# Designing a nanobody against a TIGR00299 family protein

The target is a TIGR00299 family protein from Bacillota, and the sequence used here may be a single domain of it.

Target sequence: MGKILYFDCLGGLSGDMTLGALLDLGVEKDIFIGELDKLNVEGFSLDINKKRKDGISATDVYVHIDENLVYPKRNLNDIINIIDESLISQRAKEIGKSIFILVAESEARVHGQPVEDIFFHEIGALDSIVDIMGASICIDLLDVDKVYASPIHLGTGFIECANGIIPIPAPATVEVLKDVPIYQTNIKTELVTPTGAAIIKTIAENFISMPKMTIKRVGYGSGKKNLPIKNLLRVIIGEEVVN

The site is largely helical. One helix presents R91, E94, I95, K97, S98, I101 and E105. Beside it lie the hydrophobic side chains of V144, V147 and I203, bordered by K146 and the acidic loop residues D143, D145 and E205.

Starting nanobody, 126 residues: EVQLVESGGGLVQPGGSLRLSCAASGFTFGFEDFIHWVRRAPGKGEELVARIIPRLGSTYYADSVKGRFTISADISKNTAYLQMNSLRVEDTAVYYCARSVKFPIRPDSLSLITHWGQGTLVTVSS

Structure prediction before any mutation:
Amino acid sequence: MGKILYFDCLGGLSGDMTLGALLDLGVEKDIFIGELDKLNVEGFSLDINKKRKDGISATDVYVHIDENLVYPKRNLNDIINIIDESLISQRAKEIGKSIFILVAESEARVHGQPVEDIFFHEIGALDSIVDIMGASICIDLLDVDKVYASPIHLGTGFIECANGIIPIPAPATVEVLKDVPIYQTNIKTELVTPTGAAIIKTIAENFISMPKMTIKRVGYGSGKKNLPIKNLLRVIIGEEVVN
Amino acid sequence: EVQLVESGGGLVQPGGSLRLSCAASGFTFGFEDFIHWVRRAPGKGEELVARIIPRLGSTYYADSVKGRFTISADISKNTAYLQMNSLRVEDTAVYYCARSVKFPIRPDSLSLITHWGQGTLVTVSS
């Protein structure tokens, strides 16, 4: 029997929801922070709180970026160098680099540019580093044999942003989720961000209904929205039942 | 059609060296491609030896070969290599090149491999 991690993505999927869910599942907070500090990246702090959302106990993560600092623009190579030079585990480095590559390639295709010409904006790059590397560290610390996910529940509608109005799912999210089973219902909001999509696309080996398993622990990551469905990411760790 | 063709196997004495090659065709190395060297010793199961993500340069080595073997790739030739130094009798096996396109959470897992080469025999004997 193998130790599996299952992502139930009905209620949303983002970088911060993923961090919340994995911490709620049982990744020890002080160990996680200690590993994250090994990135040697300045200008952020984490606010990690247990909350009740829609009657369910969940962990909420907020990444604070110090807006008083000046941050460089970072391309993919700059981010790869930060990861390679860090003191985090080799496994966390591999996971994180693979996720960033997927994001960068997807953005490159959306914009019709070579991947080497894609820049992560100053504050957005740091937020992405924390979310992606935080998730990578958590996955490494959980020491699971396999990751599965449900088919991905996408929202509908529009996002108003600095560059105008864009559709939901965002172009980058759609590009990331090529070859991934998706579905939509009548939820008119962004349920899945490009970062959330990239994390799960990278680490999940299949997108299926919950496998035959003995459940050992359940964790919930809180979203920030009030929706007709619970805006929560559920993750389940347990042992796969092998026939 | 995806094909992986191994070469470079043979007979070598303990302490010697060999270089294995894996020529890939039917696809070009992308960022999603994992190239594995897997070996099967007589009477044993399959063991991951080394793995590379060619476009990223990221590598993994089994503890039994760490420090002695080096995996590499030449993107322009669409070819992966296994440099095997300080060979031991227990390294005797058929060595297979293999491909996967999904990240293996357990780095020594073989469950995601989709394509296998035919294998090349390495014999380490005096």

Numbering runs sequentially along each chain and follows no antibody scheme. At the start, the binder's F31 (CDR1) and L56 (CDR2) rest against target I101, while its R51 and S58 (CDR2) make polar contacts with target E94. In CDR3, F103 lies against the helix, I105 reaches the hydrophobic patch, and R106 forms salt bridges with target D143 and D145.

Nothing here is measured, as all structures and outcomes are computed predictions. Each variant changes the binder and is compared with the running best, initially the starting design.

## Variant 1: I53S/S111K/L112T

I53S/S111K/L112T is predicted to bind far more loosely than the running best. In CDR2, S53 loses the isoleucine's faint contact with target S98. In CDR3, T112 gives up the leucine's packing against target E205, and K111 brings a positive charge close to target K146. Lost packing and repulsion could both contribute, but this variant cannot separate them. The starting design stays.

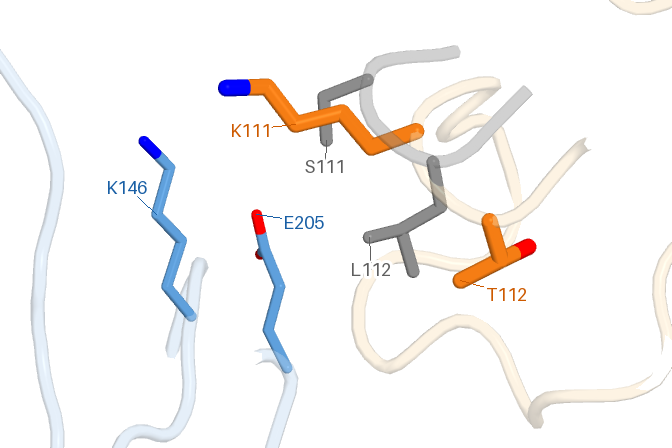
S111K and L112T near target K146 and E205, with old side chains in gray, new ones in orange and target residues in blue. Dashes in these pictures mark polar contacts in a single prediction; the discussion ignores those that don't recur across predictions.

## Variant 2: F103P

The predicted effect of F103P on binding, judged against the running best, is an improvement. The phenylalanine in CDR3 touches target E94, I95 and T202, whereas proline touches E94, S98 and T202. Elsewhere, binder F34 settles against target E94 and binder R55 forms a salt bridge with target E116, although binder S58 loses its hydrogen bond to E94.

Proline is compact and restricts the backbone, so it may help the loop sit closely against the helix. F103P is carried forward.

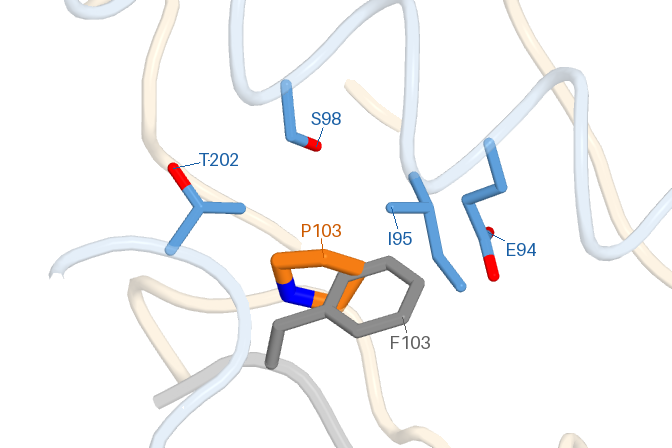
F103P with target E94, I95, S98 and T202.

## Variant 3: E32N/R51Y

Judged against the running best, E32N/R51Y confers improved predicted binding. In CDR1, E32 sits near another negative charge, target E105. The neutral N32 instead hydrogen bonds to the side chain and backbone of target S98 and lies against I101. In CDR2, Y51 trades the arginine's salt bridge with target E94 for a hydrogen bond and packing, and binder I53 also comes to rest on E94.

Relief of repulsion and a closer fit around the helix are both plausible reasons. The two changes are carried forward and share the credit.

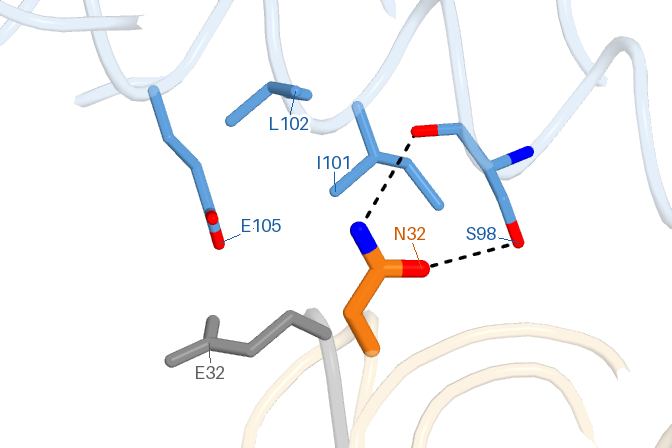
E32N with target S98, I101, L102 and E105.

## Variant 4: K102R

The binder with K102R is predicted to be comparable to the running best. Either side chain at this CDR3 position hydrogen bonds to the backbone of target K201 and A204 and touches T202. Backbone carbonyls can accept hydrogen bonds from lysine or arginine, which probably explains the tolerance. K102 stays.

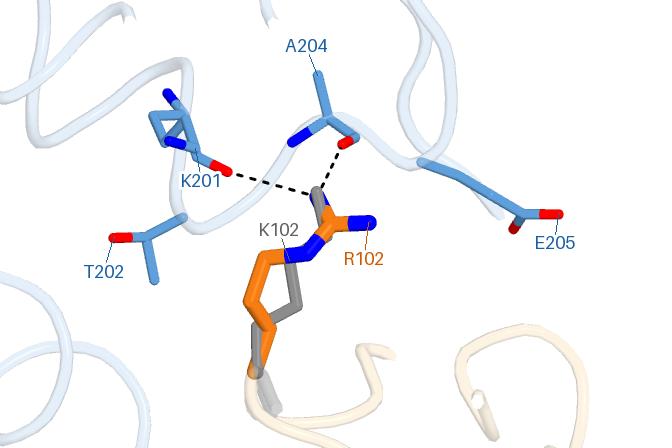
K102R with target K201, T202, A204 and E205.

## Variant 5: T28S

With T28S, the binder is expected to rank alongside the running best. Neither threonine nor serine at this CDR1 position makes a lasting contact with the target, so removing a methyl group presumably has little to act on. The change is not kept.

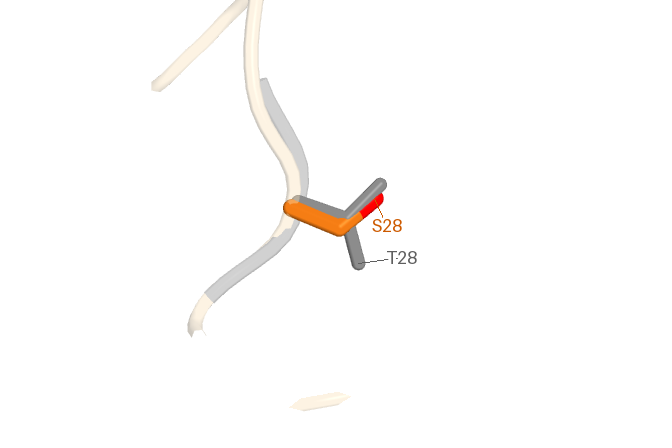
T28S, with no target residue close enough to be drawn.

## Variant 6: P103Y

P103Y sends predicted affinity far below that of the running best. The CDR3 proline now fits against target E94, I95, S98 and T202, and tyrosine retains only E94 and I95. Binder Y51 also loses its hydrogen bond and packing with target E94.

Both phenylalanine and tyrosine fare worse than proline here, which suggests that a large aromatic ring, or a less constrained backbone, seats the loop poorly. P103 stays.

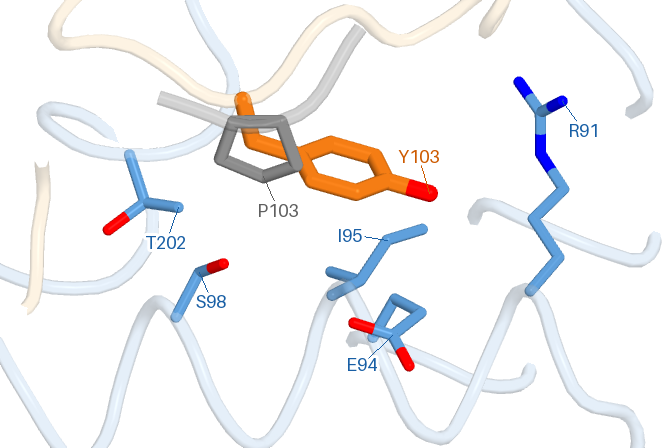
P103Y with target R91, E94, I95, S98 and T202.

## Variant 7: Y51T/S58T

Y51T/S58T is modelled as binding much more loosely than the running best. Both positions are in CDR2. T51 has none of the tyrosine's hold on target E94, and T58 only grazes target Q90, E94 and K97, where serine hydrogen bonds to K97. Binder F34, I53 and L56 lose packing too, so this face may sit less snugly on the helix. Neither change is kept.

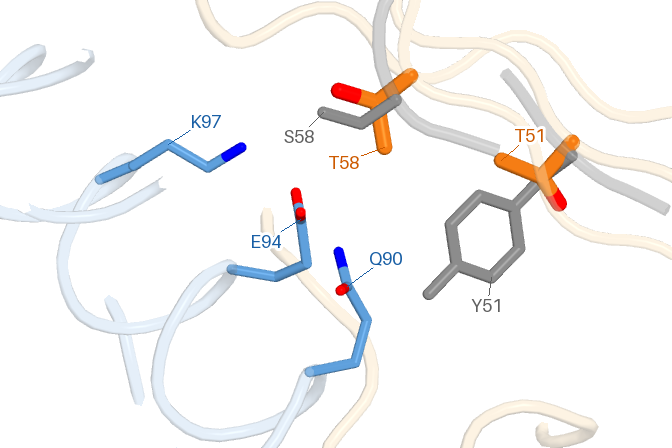
Y51T and S58T with target Q90, E94 and K97.

## Variant 8: I53Y

The computed effect of I53Y on binding, relative to the running best, is a large reduction. The CDR2 isoleucine lies against target E94, while tyrosine contacts I101 instead. Over in CDR3, P103 loses target I95 and I105 loses target V147. The bulky ring may shift the binder enough to disturb another loop. I53 stays.

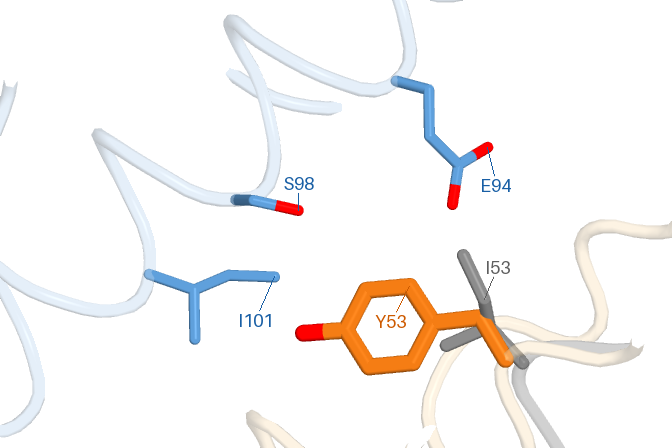
I53Y with target E94, S98 and I101.

## Variant 9: S111K

Judged against the running best, S111K confers greatly diminished predicted binding. The CDR3 serine hydrogen bonds to target E205. Lysine loses that bond and sits near the like charge of target K146, while binder F34 and I53 come away from target E94.

This isolates one change from variant 1, though in a different background. The likely problem is a charge that meets repulsion without finding a partner. S111 stays.

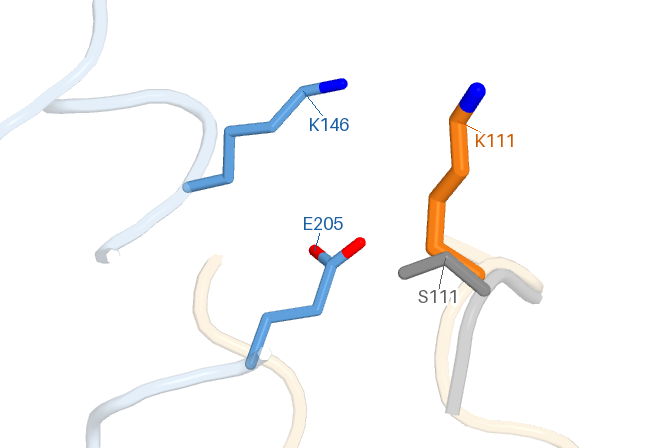
S111K with target K146 and E205.

## Variant 10: S111Y

The binder with S111Y is predicted to be weaker than the running best. Tyrosine leans against target E205 but loses the serine's hydrogen bond, and binder F34 and I53 again leave target E94. The penalty is smaller than with lysine, consistent with losing a polar contact without adding repulsion. The change is dropped.

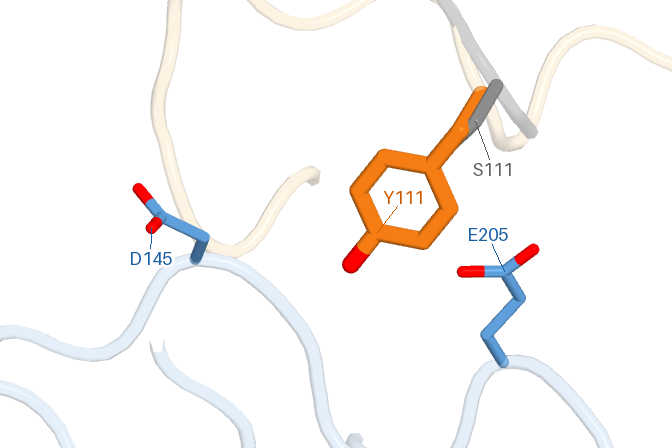
S111Y with target D145 and E205.

## Variant 11: Y51V

With Y51V, the binder is expected to rank far below the running best. Valine makes no stable contact where the CDR2 tyrosine both touches and hydrogen bonds to target E94, and binder F34 and I53 lose E94 as well. Valine and threonine thus behave alike, and both are probably too short to reach. Y51 stays.

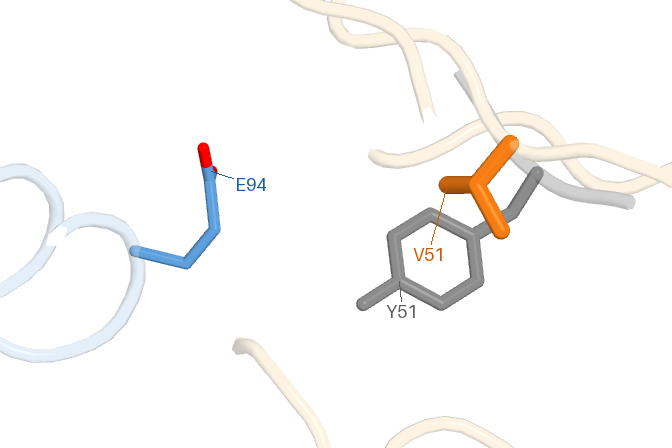
Y51V with target E94.

## Variant 12: F34H/R106H

F34H/R106H takes predicted affinity sharply down from the running best. In CDR1, H34 only brushes target E94 and S98, where phenylalanine rests on E94. In CDR3, H106 loses the arginine's salt bridges with target D143 and D145 and its hydrogen bond to the D143 backbone.

Histidine is shorter than arginine and mostly uncharged at neutral pH, so it probably suits this acidic loop poorly, although F34H may contribute. Neither change is kept.

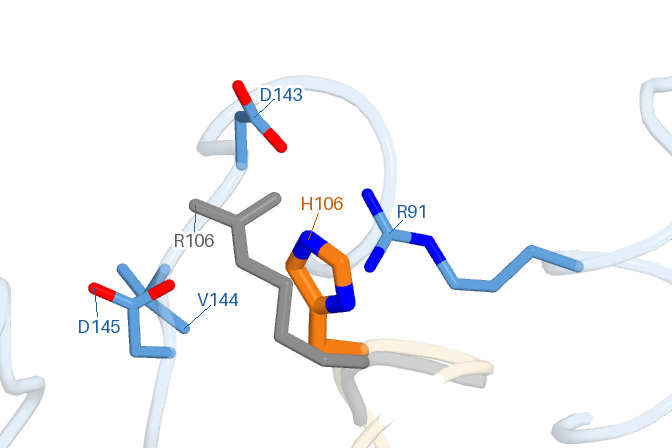
R106H with target R91, D143, V144 and D145.

## Variant 13: S58D/I105M/S111R

S58D/I105M/S111R is predicted to bind more tightly than the running best. In CDR2, D58 turns a hydrogen bond with target K97 into a salt bridge, despite lying near target D84 and E94. In CDR3, the flexible M105 keeps the isoleucine's contacts and extends to target I95 and I139.

R111 replaces the serine's hydrogen bond to target E205 with a salt bridge and also bonds to the backbone of target D145. Like lysine, it sits near target K146, but it finds partners that may offset the repulsion. No change is isolated here, and all three are carried forward.

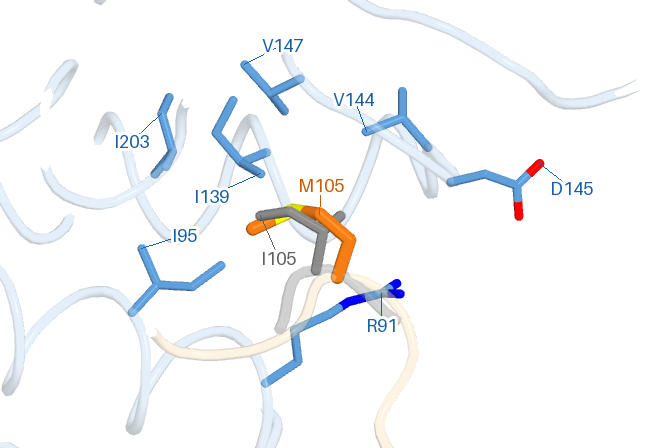
I105M with target R91, I95, I139, V144, D145, V147 and I203.

## Variant 14: L56F/L112F

The predicted effect of L56F/L112F on binding, judged against the running best, is a reduction. The phenylalanines touch the same residues as the leucines: target I80, K97 and I101 from position 56 in CDR2, and target E205 from position 112 in CDR3. These contacts do not explain the result.

The extra bulk may act indirectly, since binder M105 loses target I95 and binder R111 loses its bond to target D145. Both leucines stay.

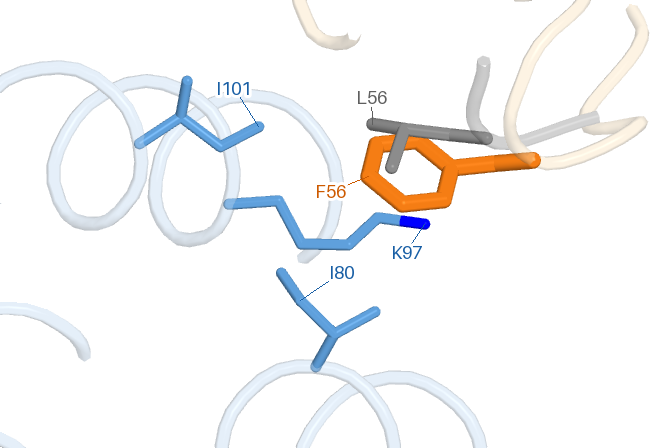
L56F with target I80, K97 and I101.

## Variant 15: M105L/R106Y

Judged against the running best, M105L/R106Y confers diminished predicted binding. L105 keeps the backbone hydrogen bond to target R91, but touches target K146 in place of the hydrophobic patch. Y106 only skims target R91, D143 and D145 and cannot form the arginine's salt bridges. Either loss could loosen CDR3, and neither change is kept.

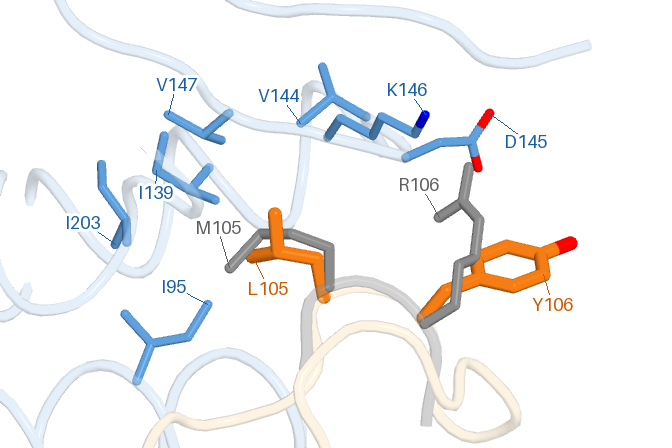
M105L and R106Y with target I95, I139, V144, D145, K146, V147 and I203.

## Variant 16: M105Y

The binder with M105Y is computed to be weaker than the running best. Tyrosine lies along target D145, K146 and V147 and hydrogen bonds to the backbone of I203 and E205. It gives up the methionine's packing with target I95, I139, V144 and I203, along with the backbone bond to R91. The new polar contacts apparently do not repay that loss. M105 stays.

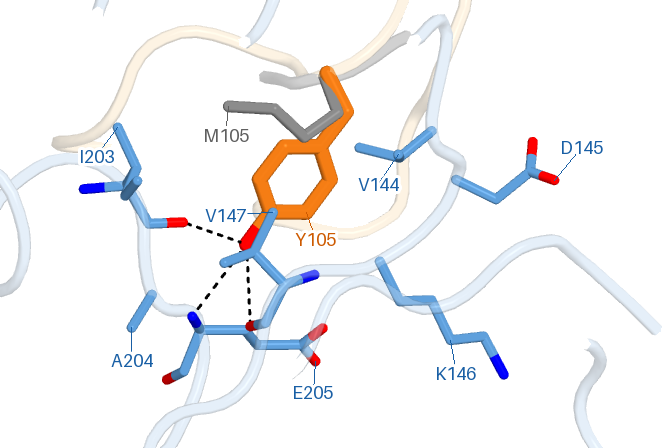
M105Y with target V144, D145, K146, V147, I203, A204 and E205.

## The final design

The overall best is variant 13, which carries E32N/R51Y/S58D/F103P/I105M/S111R. It is predicted to bind far better than the starting design, and its interface is modelled with confidence.

Final sequence: EVQLVESGGGLVQPGGSLRLSCAASGFTFGFNDFIHWVRRAPGKGEELVAYIIPRLGDTYYADSVKGRFTISADISKNTAYLQMNSLRVEDTAVYYCARSVKPPMRPDSLRLITHWGQGTLVTVSS

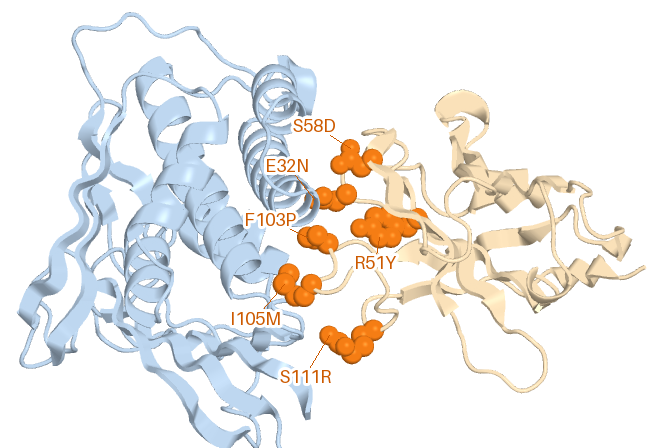
The whole final complex, with the target in pale blue, the binder in pale orange and the side chains that differ from the start as orange spheres.

## What this target wants from a binder

Along the helix, the predictions favor a close fit around target E94, supplied by binder Y51, I53 and P103. Single changes support each: position 51 appears to need reach and a hydrogen-bonding group, 53 prefers isoleucine to tyrosine, and 103 prefers proline to an aromatic ring. A neutral, polar N32 facing target S98 and an acidic D58 facing target K97 are also favored, though only as parts of combined changes.

In CDR3, the predictions favor a flexible hydrophobic side chain at 105 for the patch around target I139, V144, V147 and I203. Basic residues serve the rim, with binder R106 meeting target D143 and D145, binder R111 meeting target E205, and either lysine or arginine at 102 bonding to the target backbone. The evidence for R106 and R111 also comes from combined changes.

The predictions disfavor short side chains at binder position 51, tyrosine at 53, 103, 105 or 111, and phenylalanine at 56 and 112 together. They also argue against placing a positive charge beside target K146 unless it can reach a partner such as E205.